# Shaping a helical minibinder against MinC

The target is the septum site-determining protein MinC from Bacillota: MLSANEGETSAGISQGAIPSGTRAQPGKDNHTFLVCRTVRSGQVIKYPGNVVVMGDVHPGGEVVATGHVIIMGTLKGVVHAGAEGNEKAVVLAFHLQPTQLRIAGYIGRAPDDGDNTGTGGPEMARVQDDTVVIEKYQPGNEKRWLTQS

The starting design is a 66-residue minibinder: SKEEEIEIIKSILKILIEVFPILKKKLEEAGGEEEEEIEEIKRFLKKVPKMIKYLSEMLKELMSNQ

Modelled complex:
């Protein structure tokens, strides 16, 4: 009888609203796609705009956006913000522990181990001086974002 | 630059402010069909204001003179 299509509740496939005119050729990233679930292994989200994930991105999950990527949880999978070359795009998460992180044409690395106290606010990856830097925000302190430089 | 950082934070704040009411509406409309989704929406509803608060404070500091 059917319907392995419908049975994808078990995971493996995630489909957002993917517009057919996806080129976003004007370089516009003014639209935002809201993913209302954790992105799990084998799931890929691609959107010509910003992506907000309401959950985590597990290892093996992937998010590709031409604009910003905002993860309201922990990033452990693969992410690519600014995928058409927008170097001003950022990746923002409460925890950044990605398998791979790209912004435009630049590849970033997971933060150093051992200095994450788990007390702070969100972490932001952005391109600064042609490199991806990861900053951790501590609210109300003189150290707003902890930069590596 | 400072101006670029301010612009980025403003754009992210706008995104989050627009997302929050959508999440509340989804929670109200979800009923009982998607229990995993409902639980994640509830967690997210707590985290979105927290992220907005962090970014708003950062924006205020960037826009004010040290």
């Amino acid at each position: 009888m059917l319907s392995a299509n419908e049975g994808e509740t078990s995971a493996g496939i995630s489909q957002g609203a993917i517009p057919s005119g996806t080129r976003a050729q004007p370089g516009k990233d003014n639209h935002t796609f809201l993913v209302c679930r954790t992105v799990r292994s084998g799931q890929v989200i691609k959107y010509p705009g910003n992506v907000v994930v309401m959950g985590d991105v597990h290892p093996g999950g992937e998010v590709v956006a031409t604009g910003h990527v905002i993860i309201m949880g922990t990033l452990k999978g693969v992410v690519h913000a600014g995928a058409e070359g927008n170097e001003k795009a950022v990746v923002l998460a409460f925890h950044l522990q990605p398998t791979q992180l790209r912004i435009a044409g630049y590849i970033g690395r997971a933060p150093d181990d051992g200095d994450n106290t788990g007390t702070g606010g969100p972490e932001m990856a952005r391109v600064q001086d042609d490199t991806v830097v990861i900053e951790k925000y501590q609210p109300g302190n003189e150290k707003r974002w902890l930069t590596q430089s | 630059s400072k101006e670029e950082e301010i612009e980025i934070i403003k754009s992210i704040l706008k995104i989050l402010i627009e997302v929050f009411p959508i999440l509340k509406k989804k929670l109200e409309e979800a009923g009982g069909e998607e229990e995993e989704e409902i639980e994640e929406i509830k967690r997210f509803l707590k985290k979105v204001p927290k992220m907005i608060k962090y970014l708003s404070e950062m924006l205020k500091e960037l826009m004010s003179n040290q």

The site on MinC is a largely hydrophobic surface, formed by strand residues L34, I70, V90 and L92 and loop residues M54, M72 and F94. The binder lays two helices across it. The first presents I8, I12, I15, L16, V19 and L23, and the second presents F44, V48, M51, Y54 and M58.

All structures and outcomes here come from a structure prediction model, and real binding may differ. Each trial modifies the current lead, meaning the best design so far.

## Trial 1: E57->V

With E57->V, the design matches the starting one in silico, so the change is not kept. On the binder's second helix, glutamate only grazes MinC's Y137 and P139. Valine rests against Y137 and the binder shifts, but the added nonpolar contact brings no clear benefit.

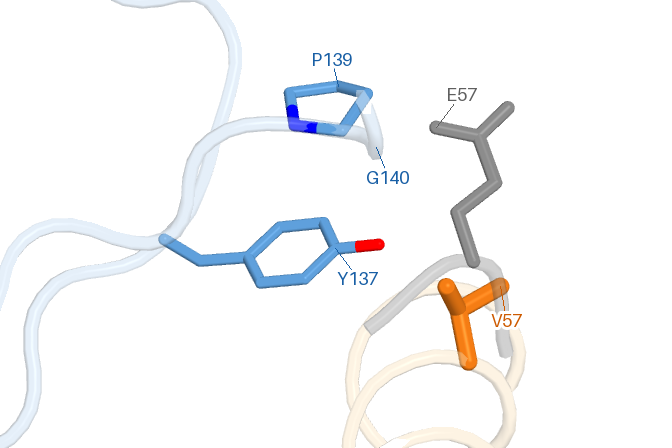
E57->V beside MinC's Y137, P139 and G140, with the old side chain gray, the new one orange and target residues blue. Here and below, any dashes link polar atoms that lie close in one sampled model; the text counts only contacts that most of the models share.

## Trial 2: M58->E

M58->E outperforms the current lead in silico and is carried forward. The methionine, on the second helix, lies against MinC's Y137 and W145. Glutamate keeps the Y137 contact and trades W145 for a salt bridge with MinC's K143, while binder Y54 leaves Y137. The new charge pair probably explains the gain.

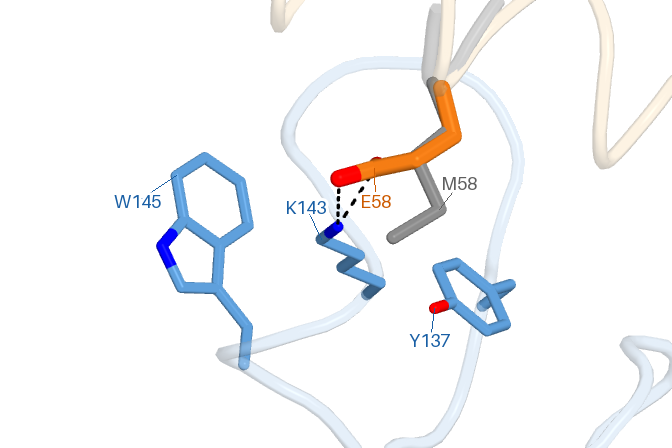
M58->E with MinC's Y137, K143 and W145.

## Trial 3: F44->E

F44->E performs on a par with the current lead in silico and is set aside. The second-helix phenylalanine covers MinC's M54, G55 and M72, whereas glutamate reaches only M54. Binder K47 gains a hydrogen bond to the target's M72 backbone. An aromatic ring appears dispensable at this position.

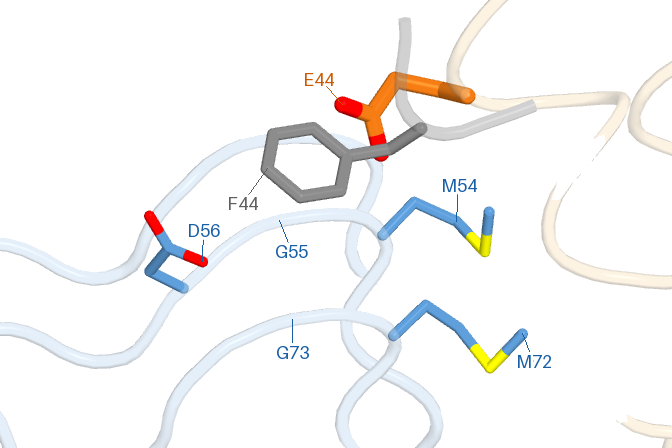
F44->E near MinC's M54, G55 and M72.

## Trial 4: E40->Y and M51->F

Together, E40->Y and M51->F underperform by a wide margin in silico, and both second-helix changes are dropped. Tyrosine gives up glutamate's hydrogen bonds to MinC's T38, spreads over the neighboring loops and bonds to MinC's R40. At binder position 51, phenylalanine retains the target's M72, L92 and P122 but exchanges F94 for I70. A rigid ring may fit this cluster less well than flexible methionine, though either change could be responsible.

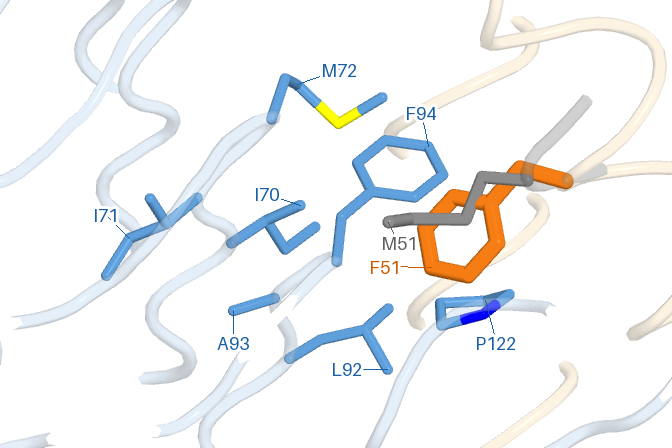
M51->F among MinC's I70, M72, L92, F94 and P122.

## Trial 5: E40->K and L55->I

The pair E40->K and L55->I comes out level in silico, leaving the current lead in place. Lysine hydrogen-bonds to the backbone of MinC's C36 instead of T38. Farther along the second helix, isoleucine settles against MinC's L92, which leucine only brushed. The binder shifts, and contacts gained and lost elsewhere may cancel.

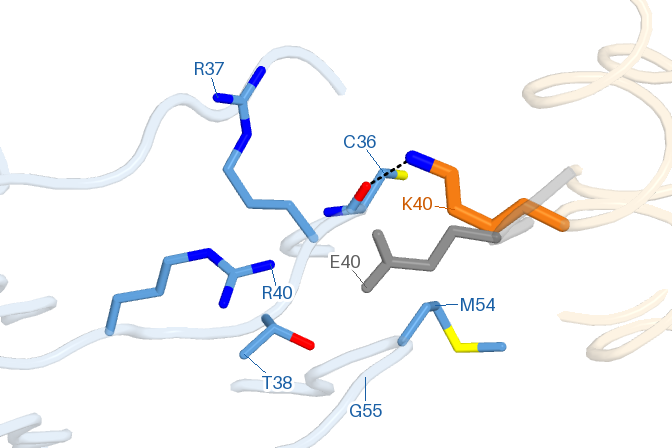
E40->K beside MinC's C36, R37 and T38.

## Trial 6: V48->I and E57->S

Combining V48->I with E57->S makes little difference in silico, and neither is retained. Isoleucine meets the same MinC residues as valine, M54 and M72, while binder position 57 has no lasting contact before or after. The two pliable methionines seem able to accommodate an extra carbon.

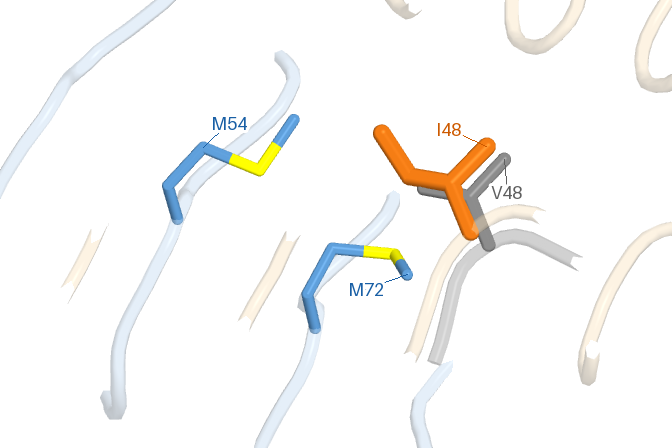
V48->I with MinC's M54 and M72.

## Trial 7: I12->W and V48->T

The design carrying I12->W and V48->T greatly underperforms the current lead in silico and is discarded. On the first helix, tryptophan extends beyond isoleucine's partners, MinC's V90 and L92, to H68, I70 and M124, and binder S11 loses its hydrogen bond to H68. Threonine leaves MinC's M54 and scarcely reaches M72. Crowding by the large ring and a hydroxyl in a nonpolar patch are both plausible costs, which this trial cannot separate.

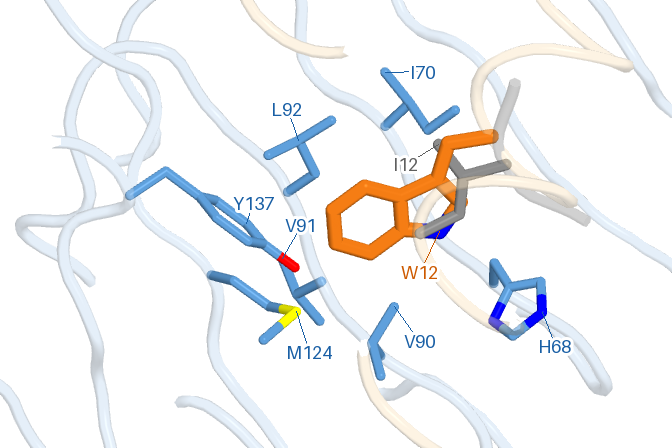
I12->W among MinC's H68, I70, V90, L92 and M124.

## Trial 8: I15->M and E18->N

I15->M with E18->N underperforms in silico, so the first helix stays as it was. Methionine keeps isoleucine's contacts with MinC's N50 and I70 and adds T32. Neutral asparagine cannot sustain glutamate's salt bridge to MinC's R23. Binder S11 and I12 also lose the target's H68 and V90, respectively, suggesting a disturbance along the helix.

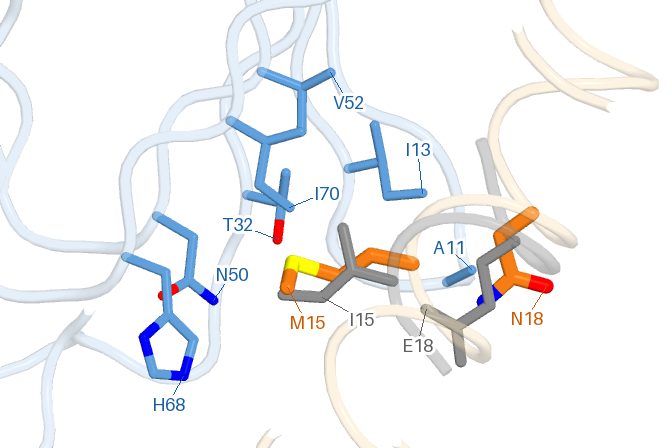
I15->M and E18->N near MinC's A11, I13, T32, N50 and I70.

## Trial 9: S11->H and E18->S

S11->H and E18->S together tie with the current lead in silico and are not adopted. Histidine preserves the hydrogen bond to MinC's H68 and also leans against that residue. Serine at binder position 18 forfeits the bridge to MinC's R23. Unless new contacts compensate, that bridge matters little, which points tentatively to I15->M as the liability in the previous trial.

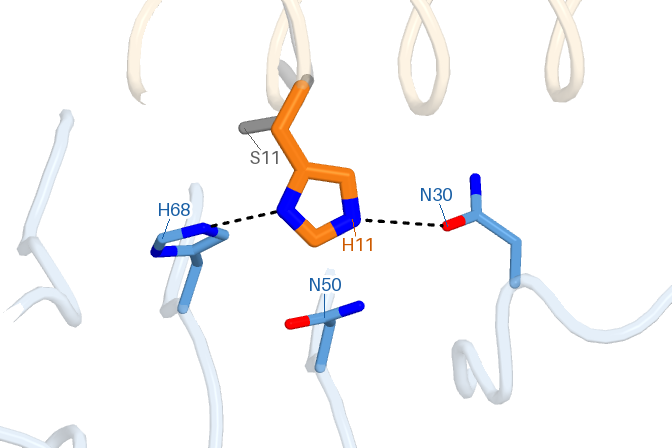
S11->H with MinC's N30, N50 and H68.

## Trial 10: K14->M and L23->Y

With K14->M and L23->Y on its first helix, the binder underperforms in silico, and the current lead stands. Position 14 makes no stable target contact in either form. Tyrosine keeps leucine's contact with MinC's L34 but swaps M54 for C36, and binder V48 also loses M54. Poorer coverage of that methionine may be the cost, although an effect of K14->M cannot be excluded.

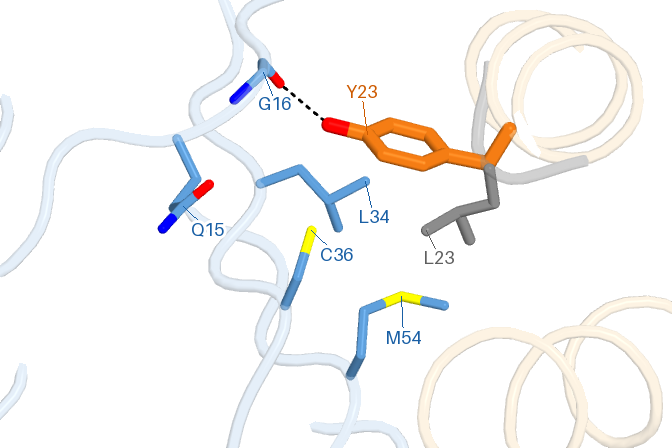
L23->Y beside MinC's L34, C36 and M54.

## Trial 11: F44->M and E61->K

The combination of F44->M and E61->K outperforms the current lead in silico and replaces it. Methionine lies against MinC's C36 and M54, where phenylalanine covered M54, G55 and M72. Binder position 61 goes from skimming the target's K143 to skimming its Q138, P139 and G140.

Binder K47 gains its bond to the target's M72 backbone, but this also forms in trials 3, 6 and 9 without benefit. A more adaptable side chain at 44 or the charge reversal at 61 could account for the gain.

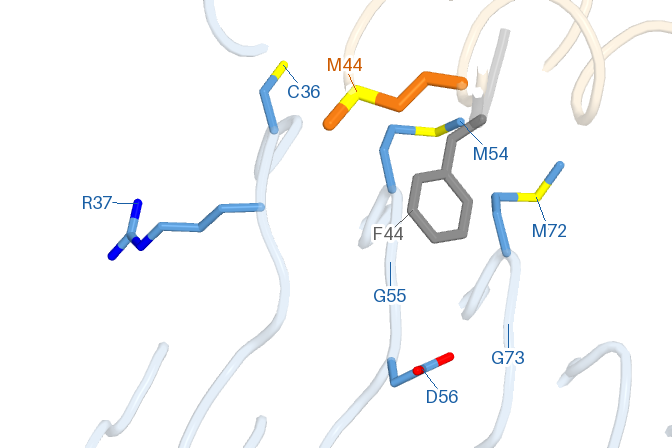
F44->M among MinC's C36, M54, G55 and M72.

## Trial 12: I22->T and I52->Q

Introducing I22->T and I52->Q leaves performance in silico essentially unchanged, and neither is kept. On the first helix, threonine sits against MinC's L34, which isoleucine hardly reached. Position 52, on the second, stays clear of the target. Both positions seem to tolerate polarity, perhaps because they lie outside the center of the interface.

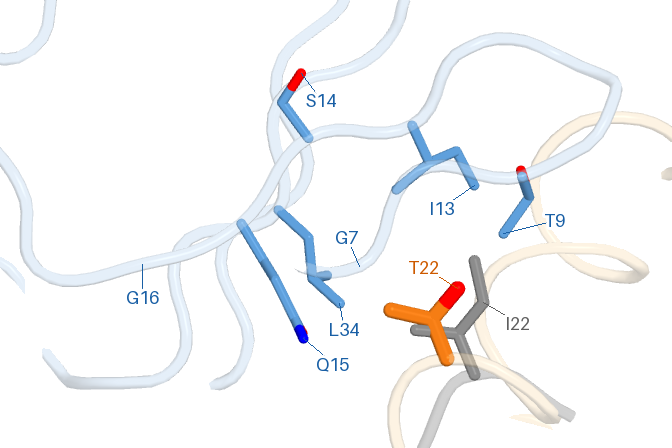
I22->T near MinC's I13, Q15 and L34.

## Trial 13: S11->E and K47->M

S11->E plus K47->M roughly equals the current lead in silico and does not displace it. Glutamate maintains the hydrogen bond to MinC's H68, as serine and histidine do. Methionine touches the target's M54 and M72, giving up lysine's F94 contact and its bond to the M72 backbone. That bond again appears not to be decisive.

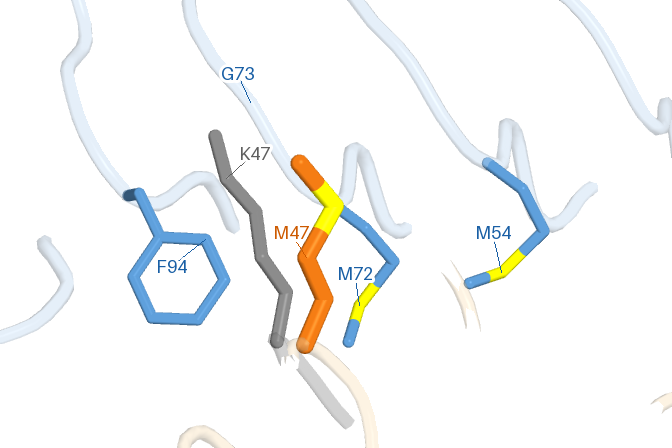
K47->M with MinC's M54, M72, G73 and F94.

## Trial 14: E40->K and N65->M

With E40->K and N65->M, the design outperforms the current lead in silico, and both changes are carried forward. Neither second-helix position holds a persistent target contact before or after, since binder E40 no longer engages MinC's T38 in this background. Binder K61 now rests on MinC's G140, but the contacts do not really explain the gain. E40->K also appeared in the neutral trial 5, so neither change can be credited alone.

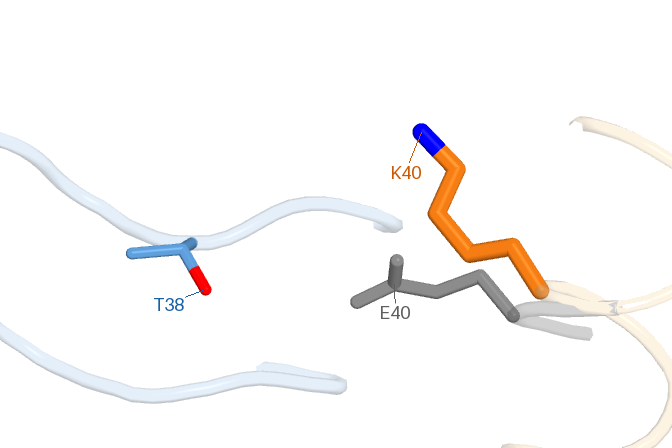
E40->K with MinC's T38.

## Trial 15: V19->F and I22->L

V19->F paired with I22->L underperforms severely in silico and is rejected. Valine touches MinC's L34, and phenylalanine reaches on to V52 and M54. Leucine loses the contacts that binder I22 now makes with the target's I13 and L34. On the other helix, binder M44, K47 and K61 each lose an interaction. The bulky ring may disturb the seating of both helices, though its effect is not isolated.

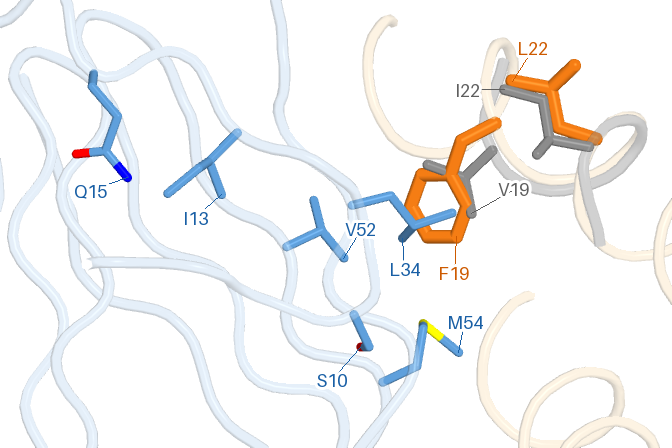
V19->F and I22->L among MinC's I13, L34, V52 and M54.

## Trial 16: K26->Q and M44->E

Making K26->Q and M44->E yields a design that underperforms in silico, so the current lead remains. Both original residues lie against MinC's C36. Glutamine only grazes it, glutamate keeps just the target's M54, and the binder shifts. Glutamate was as acceptable as phenylalanine in trial 3, so the loss may reflect weaker packing around C36 more than intolerance of charge.

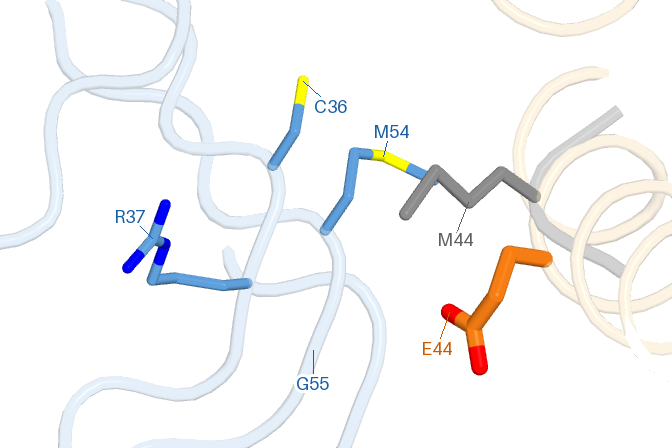
M44->E beside MinC's C36, R37, M54 and G55.

## Trial 17: L16->W and E57->W

The double change L16->W and E57->W underperforms the current lead in silico and is not kept. Leucine lightly touches MinC's I70 and M72, whereas tryptophan presses on both and on V52. Binder position 57 loses its faint contact with the target's P139. The binder shifts, and its E5 loses salt bridges to MinC's R126 and K143. Since W57 has no lasting contact, bulk at position 16 is the likelier cause.

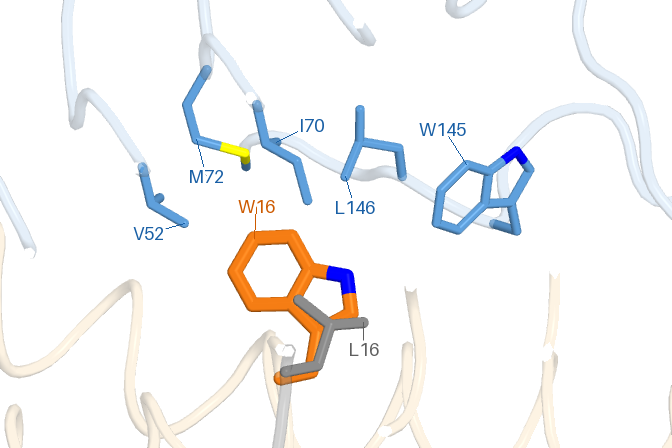
L16->W, with the old binder laid onto the new pose, near MinC's V52, I70 and M72.

## The final design

The best design comes from trial 14 and carries E40->K, F44->M, M58->E, E61->K and N65->M. It far outperforms the starting design in silico, and its interface is predicted with confidence.

Its sequence is: SKEEEIEIIKSILKILIEVFPILKKKLEEAGGEEEEEIEKIKRMLKKVPKMIKYLSEELKKLMSMQ

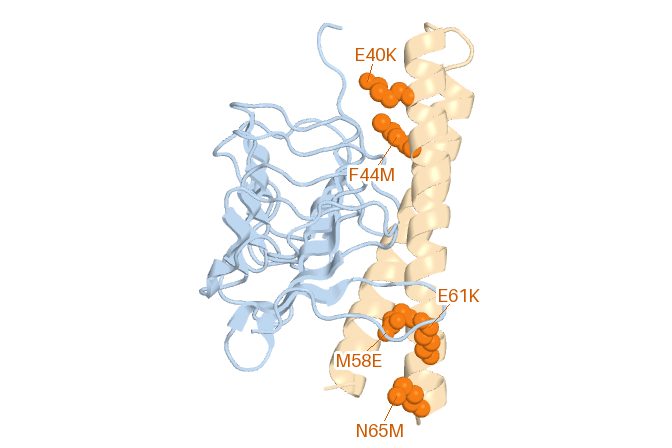
The final complex, with MinC pale blue, the binder pale orange and side chains that differ from the start as orange spheres.

## What MinC wants from a binder

The predictions favor medium-sized, nonaromatic side chains over the hydrophobic center. On the first helix, binder I8, I12, I15, V19 and L23 cover MinC's V90, L92, I70, L34 and M54. On the second, binder M44, V48, M51 and L55 cover the target's C36, M54, M72, L92 and F94, while binder Y54 lies against MinC's P122 and P139.

Around that center, they favor complementary polar groups. The best-supported choice is glutamate at binder position 58, facing MinC's K143, the only improvement made by a single change. Binder E5 pairs with the target's R126 and K143, and position 11 accepts several hydrogen-bonding partners for MinC's H68. Binder K40, K61 and M65 belong to favored combinations, but their individual roles are unresolved.

The main thing the predictions disfavor is added aromatic bulk in the center. Every design with a new ring at binder position 12, 16, 19, 23 or 51 underperforms in silico, although each also carries a second change. On this surface, a side chain that touches more of the target does not necessarily improve predicted binding.